# Minibinder substitutions against a DUF2293 domain-containing protein

A histidine stood out at the binding site of the target, a DUF2293 domain-containing protein from Hyphomicrobiales. It sat on a helix, near a patch of aromatic side chains and threonines.

Target sequence: MARFSARAIEKHIRKKHPGCPDHAIAFFVKEMVDRDWSDATLGKAVGITMQTTLRHTTTDYDQLLLVGVERKEALRRVQPKIDAYLGSWKTQPRQPLDEEPLKATENT

Starting minibinder, 74 residues: NPPYRKLSPKALRFLAGLMLERLKNGHITAAEAAAAVAEAEAAEGENGELQRKIAASTDAESFKTYAKEFKKLQ

Predicted complex (target, then binder):
């Protein structure tokens, strides 16, 4: 039986997916800490969790299956959208920098 | 008309939080964020009330307000 600690999962996500939002990190940690991961490394377990979550929450994957699209084809159709979300997490967001200059100017 | 995406309350709150962060980062508009939440099947109770307010949001401030409340639900 292999379980990963919340700290290990969070550190891995912040290192490999630095743009992943804090609420998403918390969600992935919660999904992973009570599961048996004997067949996976930490990196593989994180990857599986992210792929599965994005597939079911942000794509039409389940709807494609409901209307009779074969599983392999449904996976192929939705993967580009999943990859786009994961790609957006490769770098940290610019959000704080873009807002601070505007507020400082407005107050000056 | 595709069927609505069936999400648990936890998954629906994850989606709303994800759209909030993308809106704050300038990756999507408020209309796009609201539409993404509206694609999920309507939840019941307080989750459904907030989901409807988020889905009806027409500007970034309204979306941010309701999405933050939604994230607080357990």
């Amino acid at each position: 039986m292999a379980r990963f600690s919340a700290r290990a999962i969070e550190k891995h996500i912040r290192k490999k997916h630095p743009g992943c939002p804090d609420h998403a990190i918390a969600f992935f940690v919660k999904e992973m800490v009570d599961r048996d991961w004997s067949d996976a490394t930490l990196g593989k377990a994180v990857g599986i969790t992210m792929q599965t979550t994005l597939r079911h929450t942000t794509t039409d994957y389940d709807q494609l299956l409901l209307v009779g699209v074969e599983r392999k084809e449904a996976l192929r159709r939705v993967q580009p959208k999943i990859d786009a979300y994961l790609g957006s997490w490769k770098t940290q967001p610019r959000q704080p920098l873009d807002e601070e200059p505007l507020k400082a100017t407005e107050n000056t | 008309n595709p069927p609505y995406r069936k999400l648990s309350p936890k998954a629906l709150r994850f989606l709303a939080g994800l759209m909030l962060e993308r809106l704050k980062n300038g990756h999507i508009t408020a209309a796009e964020a609201a539409a993404a939440v509206a694609e999920a099947e309507a939840a019941e109770g307080e989750n459904g009330e907030l989901q409807r307010k988020i889905a009806a949001s027409t500007d970034a401030e309204s979306f941010k307000t309701y999405a933050k409340e939604f994230k607080k639900l357990q």

All structures and binding outcomes described here were computed, not measured.

In the starting model, that histidine, His23, hydrogen-bonded to the backbone of the binder's first helix at Phe14 and Leu18. The binder's N-terminal loop lay along the target from Thr57 to Gln63. Each trial altered the best binder so far, called the baseline, and was compared with it.

## Trial 1: Pro3→Ser

Pro3→Ser scored about level with the baseline and was not kept. In the N-terminal loop, proline had rested against target Gln63 and made a backbone hydrogen bond to it. Serine only grazed Gln63, which suggested that those contacts were worth little.

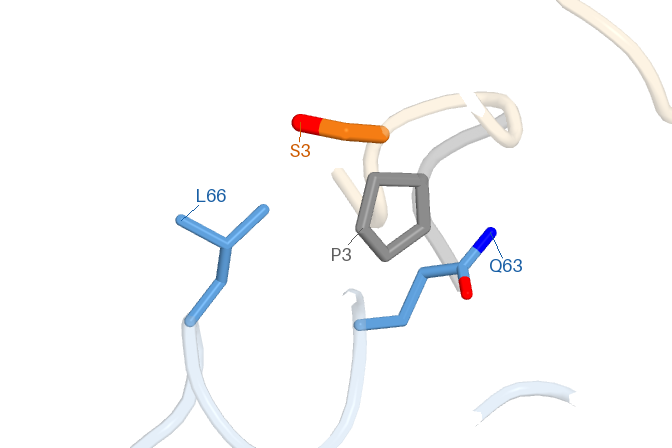
Pro3→Ser, with the old side chain in gray, the new one in orange, and target Gln63 and Leu66 in blue. Throughout, dashed lines are the polar contacts of just the one model drawn; the text counts only contacts that most of the models share.

## Trial 2: Pro3→Ala/Tyr4→Lys

With Pro3→Ala/Tyr4→Lys, predicted affinity increased, and the variant became the baseline. Alanine gave up proline's hold on target Gln63, while lysine brushed that residue as lightly as tyrosine had. These contacts did not explain the gain, and neither substitution could be credited alone.

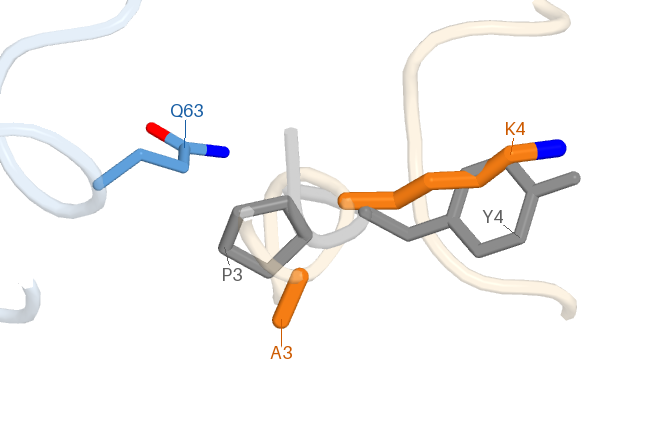
Pro3→Ala/Tyr4→Lys beside target Gln63.

## Trial 3: Leu15→Gln

Leu15→Gln scored far below the baseline. Leucine, in the first helix, had only skimmed target Thr57 and Thr58, yet the glutamine variant could not be placed reliably on the target. A hydrophobic side chain here may have supported the binder's own fold.

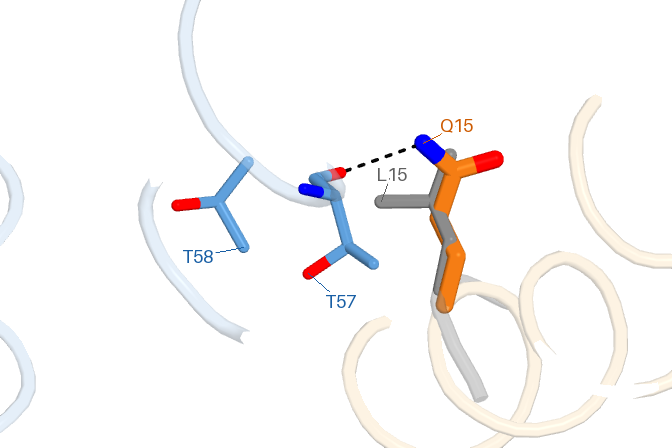
Leu15→Gln near target Thr57 and Thr58.

## Trial 4: Gly17→Asp/Glu21→Ile

Predicted affinity decreased sharply with Gly17→Asp/Glu21→Ile. In the first helix, glycine had lain just within reach of target His23, and glutamate had leaned on target Pro21. The variant's binding mode was uncertain. Aspartate may have crowded the histidine, but its effect was not separated from that of isoleucine.

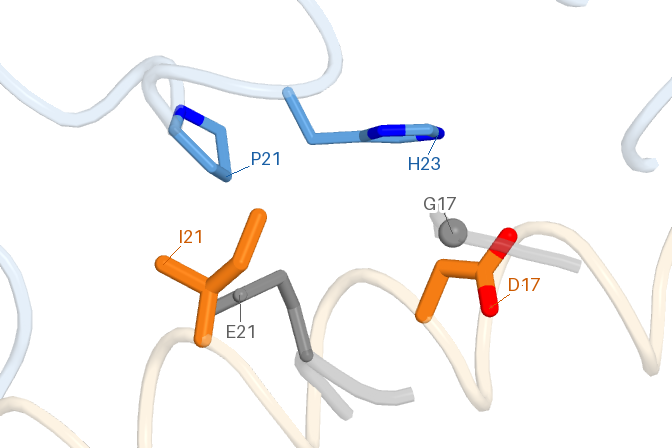
Gly17→Asp/Glu21→Ile with target Pro21 and His23.

## Trial 5: Leu7→Thr

Leu7→Thr brought a large decrease in predicted affinity. The loop leucine had nestled against target Thr57, and no dependable complex emerged without it. Threonine, shorter and more polar, probably could not cover the same surface.

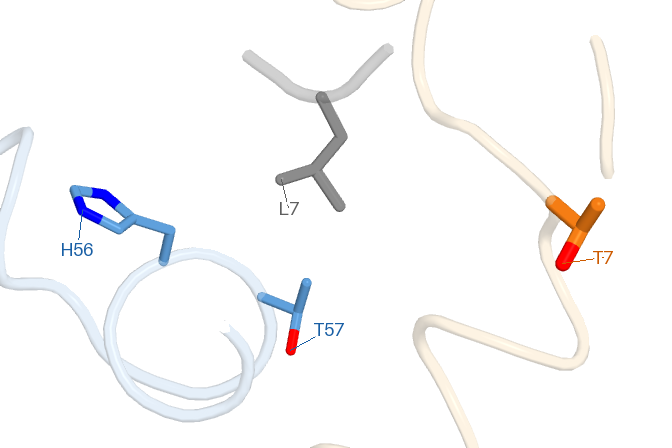
Leu7→Thr overlaid on the earlier design's pose, with target His56 and Thr57.

## Trial 6: Ala3→Ser/Met19→Phe

The pair Ala3→Ser/Met19→Phe scored far below the baseline. Alanine had scarcely reached target Gln63, while methionine, in the first helix, had lain against target Tyr85. The variant had no convincing bound position. Since serine had been tolerated in trial 1, suspicion fell on the rigid phenylalanine ring replacing a flexible chain, though this was not tested alone.

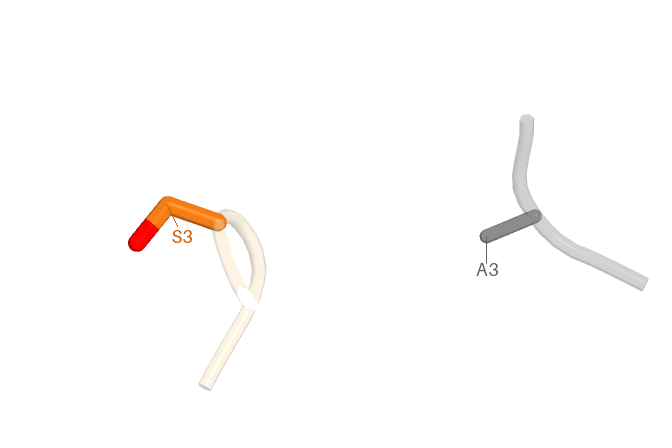
Ala3→Ser overlaid on the earlier design's pose, with no target residue near enough to draw.

## Trial 7: Leu15→Phe

Leu15→Phe decreased predicted affinity. The ring pressed on target Thr58, and binder Leu18 gained contact with target His23. However, binder Arg5 lost its packing against target Thr57 and Thr58 and its hydrogen bond to the Thr59 backbone. The added bulk seemed to displace the arginine, although it cost less than polar glutamine had.

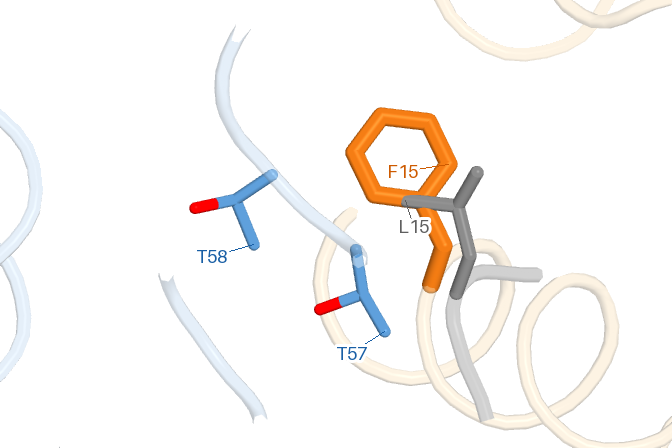
Leu15→Phe next to target Thr57 and Thr58.

## Trial 8: Arg5→Ser/Glu21→Asp

Arg5→Ser/Glu21→Asp scored far below the baseline. The loop arginine had stretched along target Thr57, Thr58 and Thr59, hydrogen-bonding to their backbone and forming a salt bridge with Asp60. Serine merely touched target Asp62. The new aspartate preserved contact with target Pro21, and binder Phe14 additionally reached target Leu54, so the missing arginine was the likelier cause.

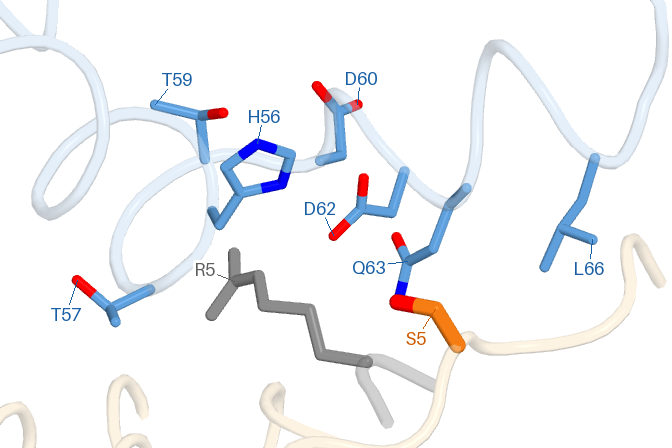
Arg5→Ser among target residues including Thr57, Thr59, Asp60 and Asp62.

## Trial 9: Glu21→Thr

Predicted affinity hardly moved with Glu21→Thr, and the baseline stood. Threonine sat against target Pro21 as glutamate had, suggesting that this contact needed no charge. Elsewhere, binder Lys4 gained a backbone hydrogen bond to target Gln63, and binder Arg5 lost its packing against target Thr57.

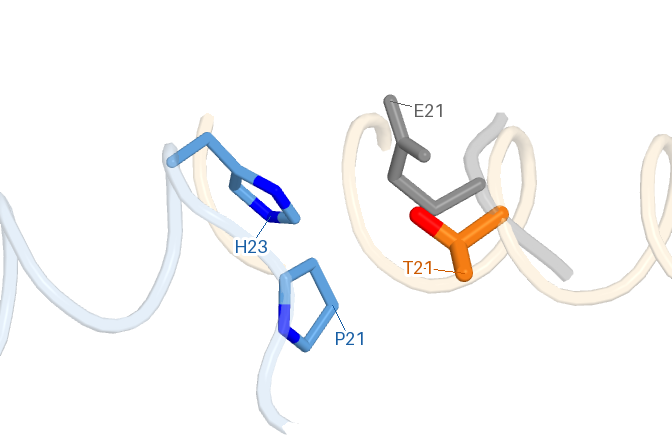
Glu21→Thr with target Pro21 and His23.

## Trial 10: Lys6→Leu/Glu21→Tyr

The Lys6→Leu/Glu21→Tyr variant scored below the baseline. Loop position 6 had no lasting contact with the target in either form. Tyrosine stayed against target Pro21 and hydrogen-bonded to the backbone of target Gly19, while binder Arg22 gained a hydrogen bond to target Tyr85. The added bonds left the decrease unexplained, and either substitution could have caused it.

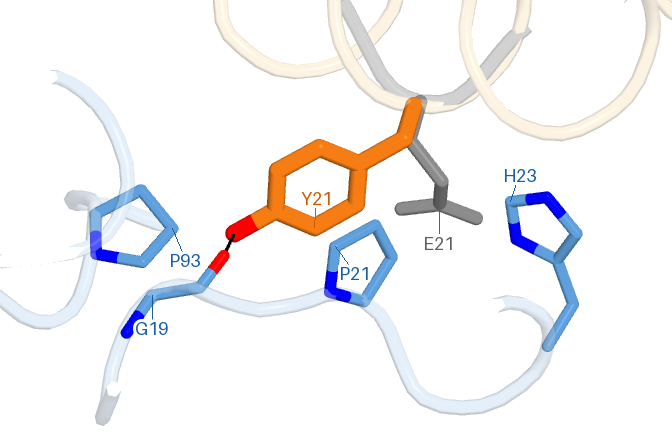
Glu21→Tyr with target Gly19, Pro21, His23 and Pro93.

## Trial 11: Phe14→Ala

Phe14→Ala decreased predicted affinity steeply. From the first helix, the ring had fitted among target Ala24, Phe27, Phe28, Thr53 and Thr57. The alanine variant could not be positioned with confidence, presumably because a methyl group left this largely hydrophobic pocket empty.

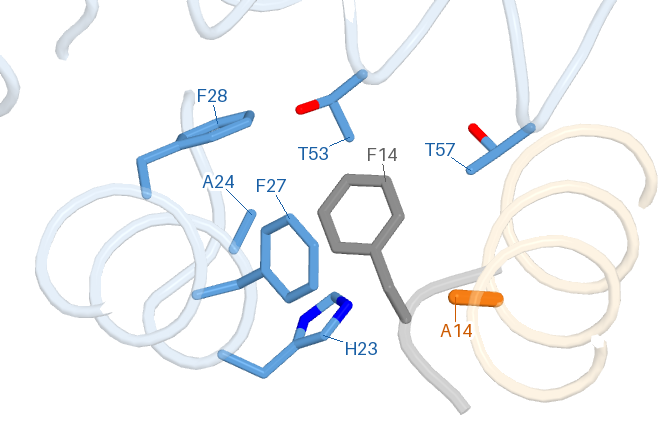
Phe14→Ala overlaid on the earlier design's pose, with target His23, Ala24, Phe27, Phe28, Thr53 and Thr57.

## Trial 12: Arg5→Gln

On its own, Arg5→Gln scored far below the baseline. Glutamine hydrogen-bonded to target Asp62 and the backbone of target His56, replacing arginine's network from Thr57 to Asp60. As with serine, a neutral polar group apparently could not stand in for arginine's reach and positive charge.

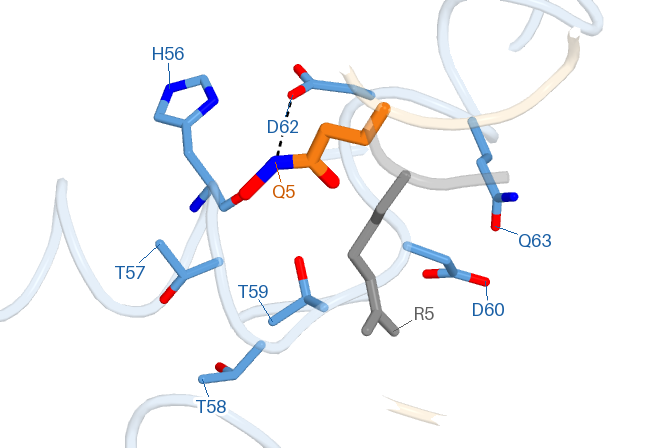
Arg5→Gln with target His56 through Asp60, Asp62 and Gln63.

## Trial 13: Asn25→Ser

Asn25→Ser left predicted affinity essentially unchanged and was not carried forward. Asparagine, in the first helix, had made glancing contact with target Pro93. Serine lost that contact at little apparent cost.

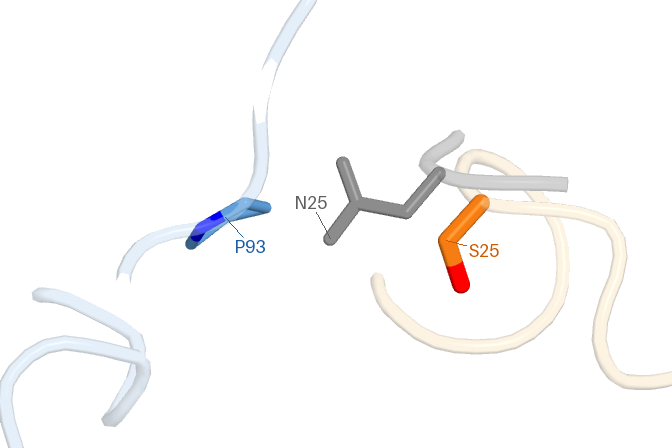
Asn25→Ser near target Pro93.

## Trial 14: Ala43→Leu

Ala43→Leu scored above the baseline and was kept. Neither side chain at this loop position engaged the target steadily, so the contacts offered no explanation. Leucine may have improved packing within the binder.

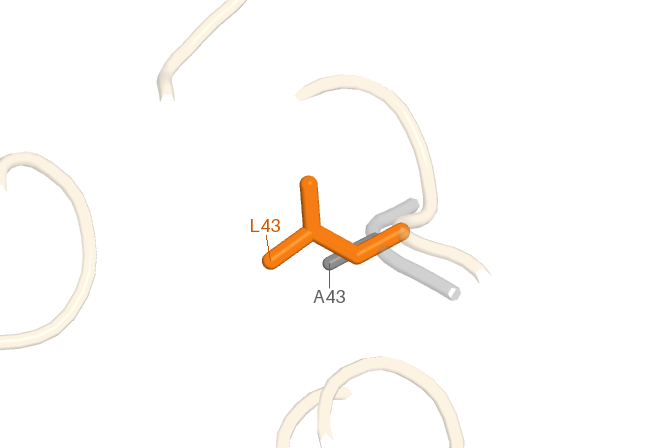
Ala43→Leu, with no target residue close enough to show.

## Trial 15: Lys4→Glu

Predicted affinity decreased with Lys4→Glu. Both loop side chains only brushed target Gln63, so direct contacts did not account for the loss. One possibility was that a negative charge suited this loop poorly, given the acidic Asp60 and Asp62 on the facing stretch of target.

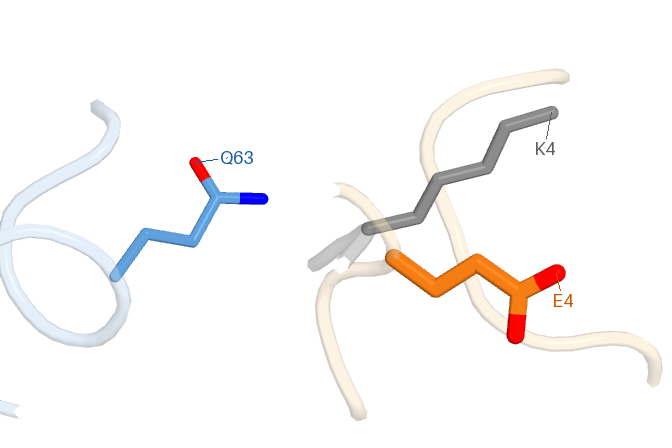
Lys4→Glu beside target Gln63.

## Trial 16: Leu7→Phe/Glu21→Arg

Leu7→Phe/Glu21→Arg scored far below the baseline. Leucine had covered target Thr57 and glutamate had met target Pro21, but the variant gave no trustworthy bound model. Trial 5 had shown position 7 to be sensitive, so the ring may have fitted poorly, although arginine could also have been responsible.

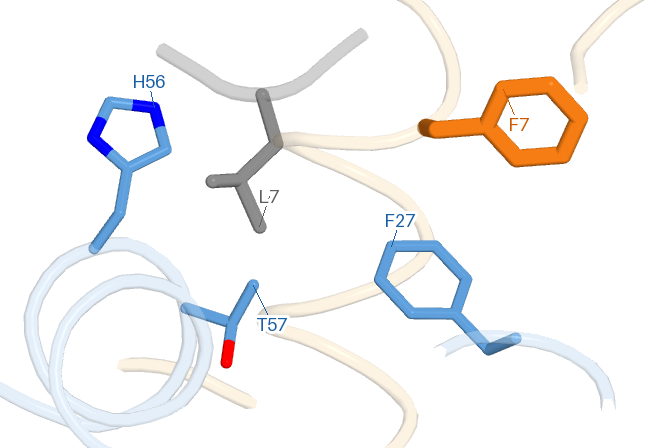
Leu7→Phe overlaid on the earlier design's pose, with target Phe27, His56 and Thr57.

## Trial 17: Lys71→Met

Lys71→Met increased predicted affinity and entered the baseline. Lysine, in the fourth helix, had made no persistent contact, whereas methionine settled against target His23. Its flexible, nonpolar chain plausibly helped enclose a ring already held by the binder's first helix.

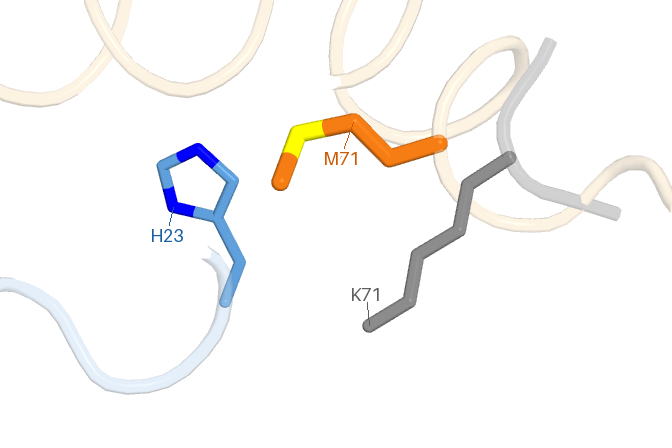
Lys71→Met with target His23.

## The final design

The best design came from trial 17 and carried Pro3→Ala/Tyr4→Lys/Ala43→Leu/Lys71→Met. It scored far above the start, and its interface was predicted with confidence.

Final sequence: NPAKRKLSPKALRFLAGLMLERLKNGHITAAEAAAAVAEAEALEGENGELQRKIAASTDAESFKTYAKEFMKLQ

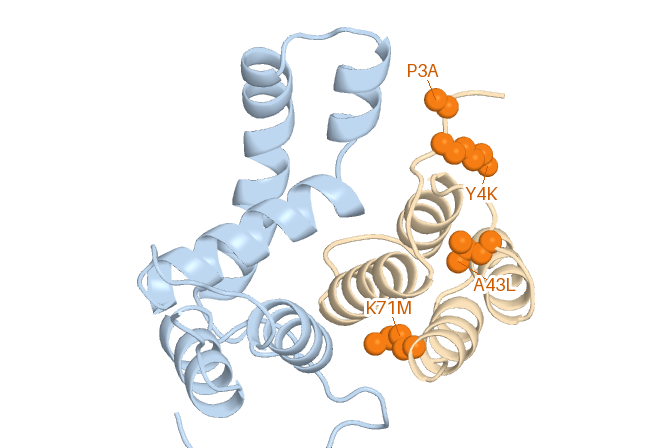
The whole final complex, with the target in pale blue, the binder in pale orange, and side chains that differ from the start as orange spheres.

## What the predictions favored

The predictions favored a binder built around an arginine at position 5, bonding to the target's threonine backbone and Asp60, and a large aromatic ring at position 14, beside target Phe27 and Phe28. Leucine was preferred at positions 7 and 15, and methionine at 71 against target His23.

The final model also placed binder Leu18, Met19 and Arg22 against target Tyr85, with salt bridges from binder Lys10 and Lys24 to target Glu31 and Asp98, respectively. None of these binder residues was varied alone. Position 3 tolerated serine, as did 25, and 21 tolerated threonine. Away from the interface, leucine scored above alanine at 43.

The changes to avoid, by these predictions, were a shorter neutral residue at binder position 5, a small one at 14, polar residues at 7 or 15, an aromatic ring at 15 and a negative charge at 4. Aspartate at 17 and phenylalanine at 7 or 19 remained suspect, having appeared only in pairs that scored far below the baseline.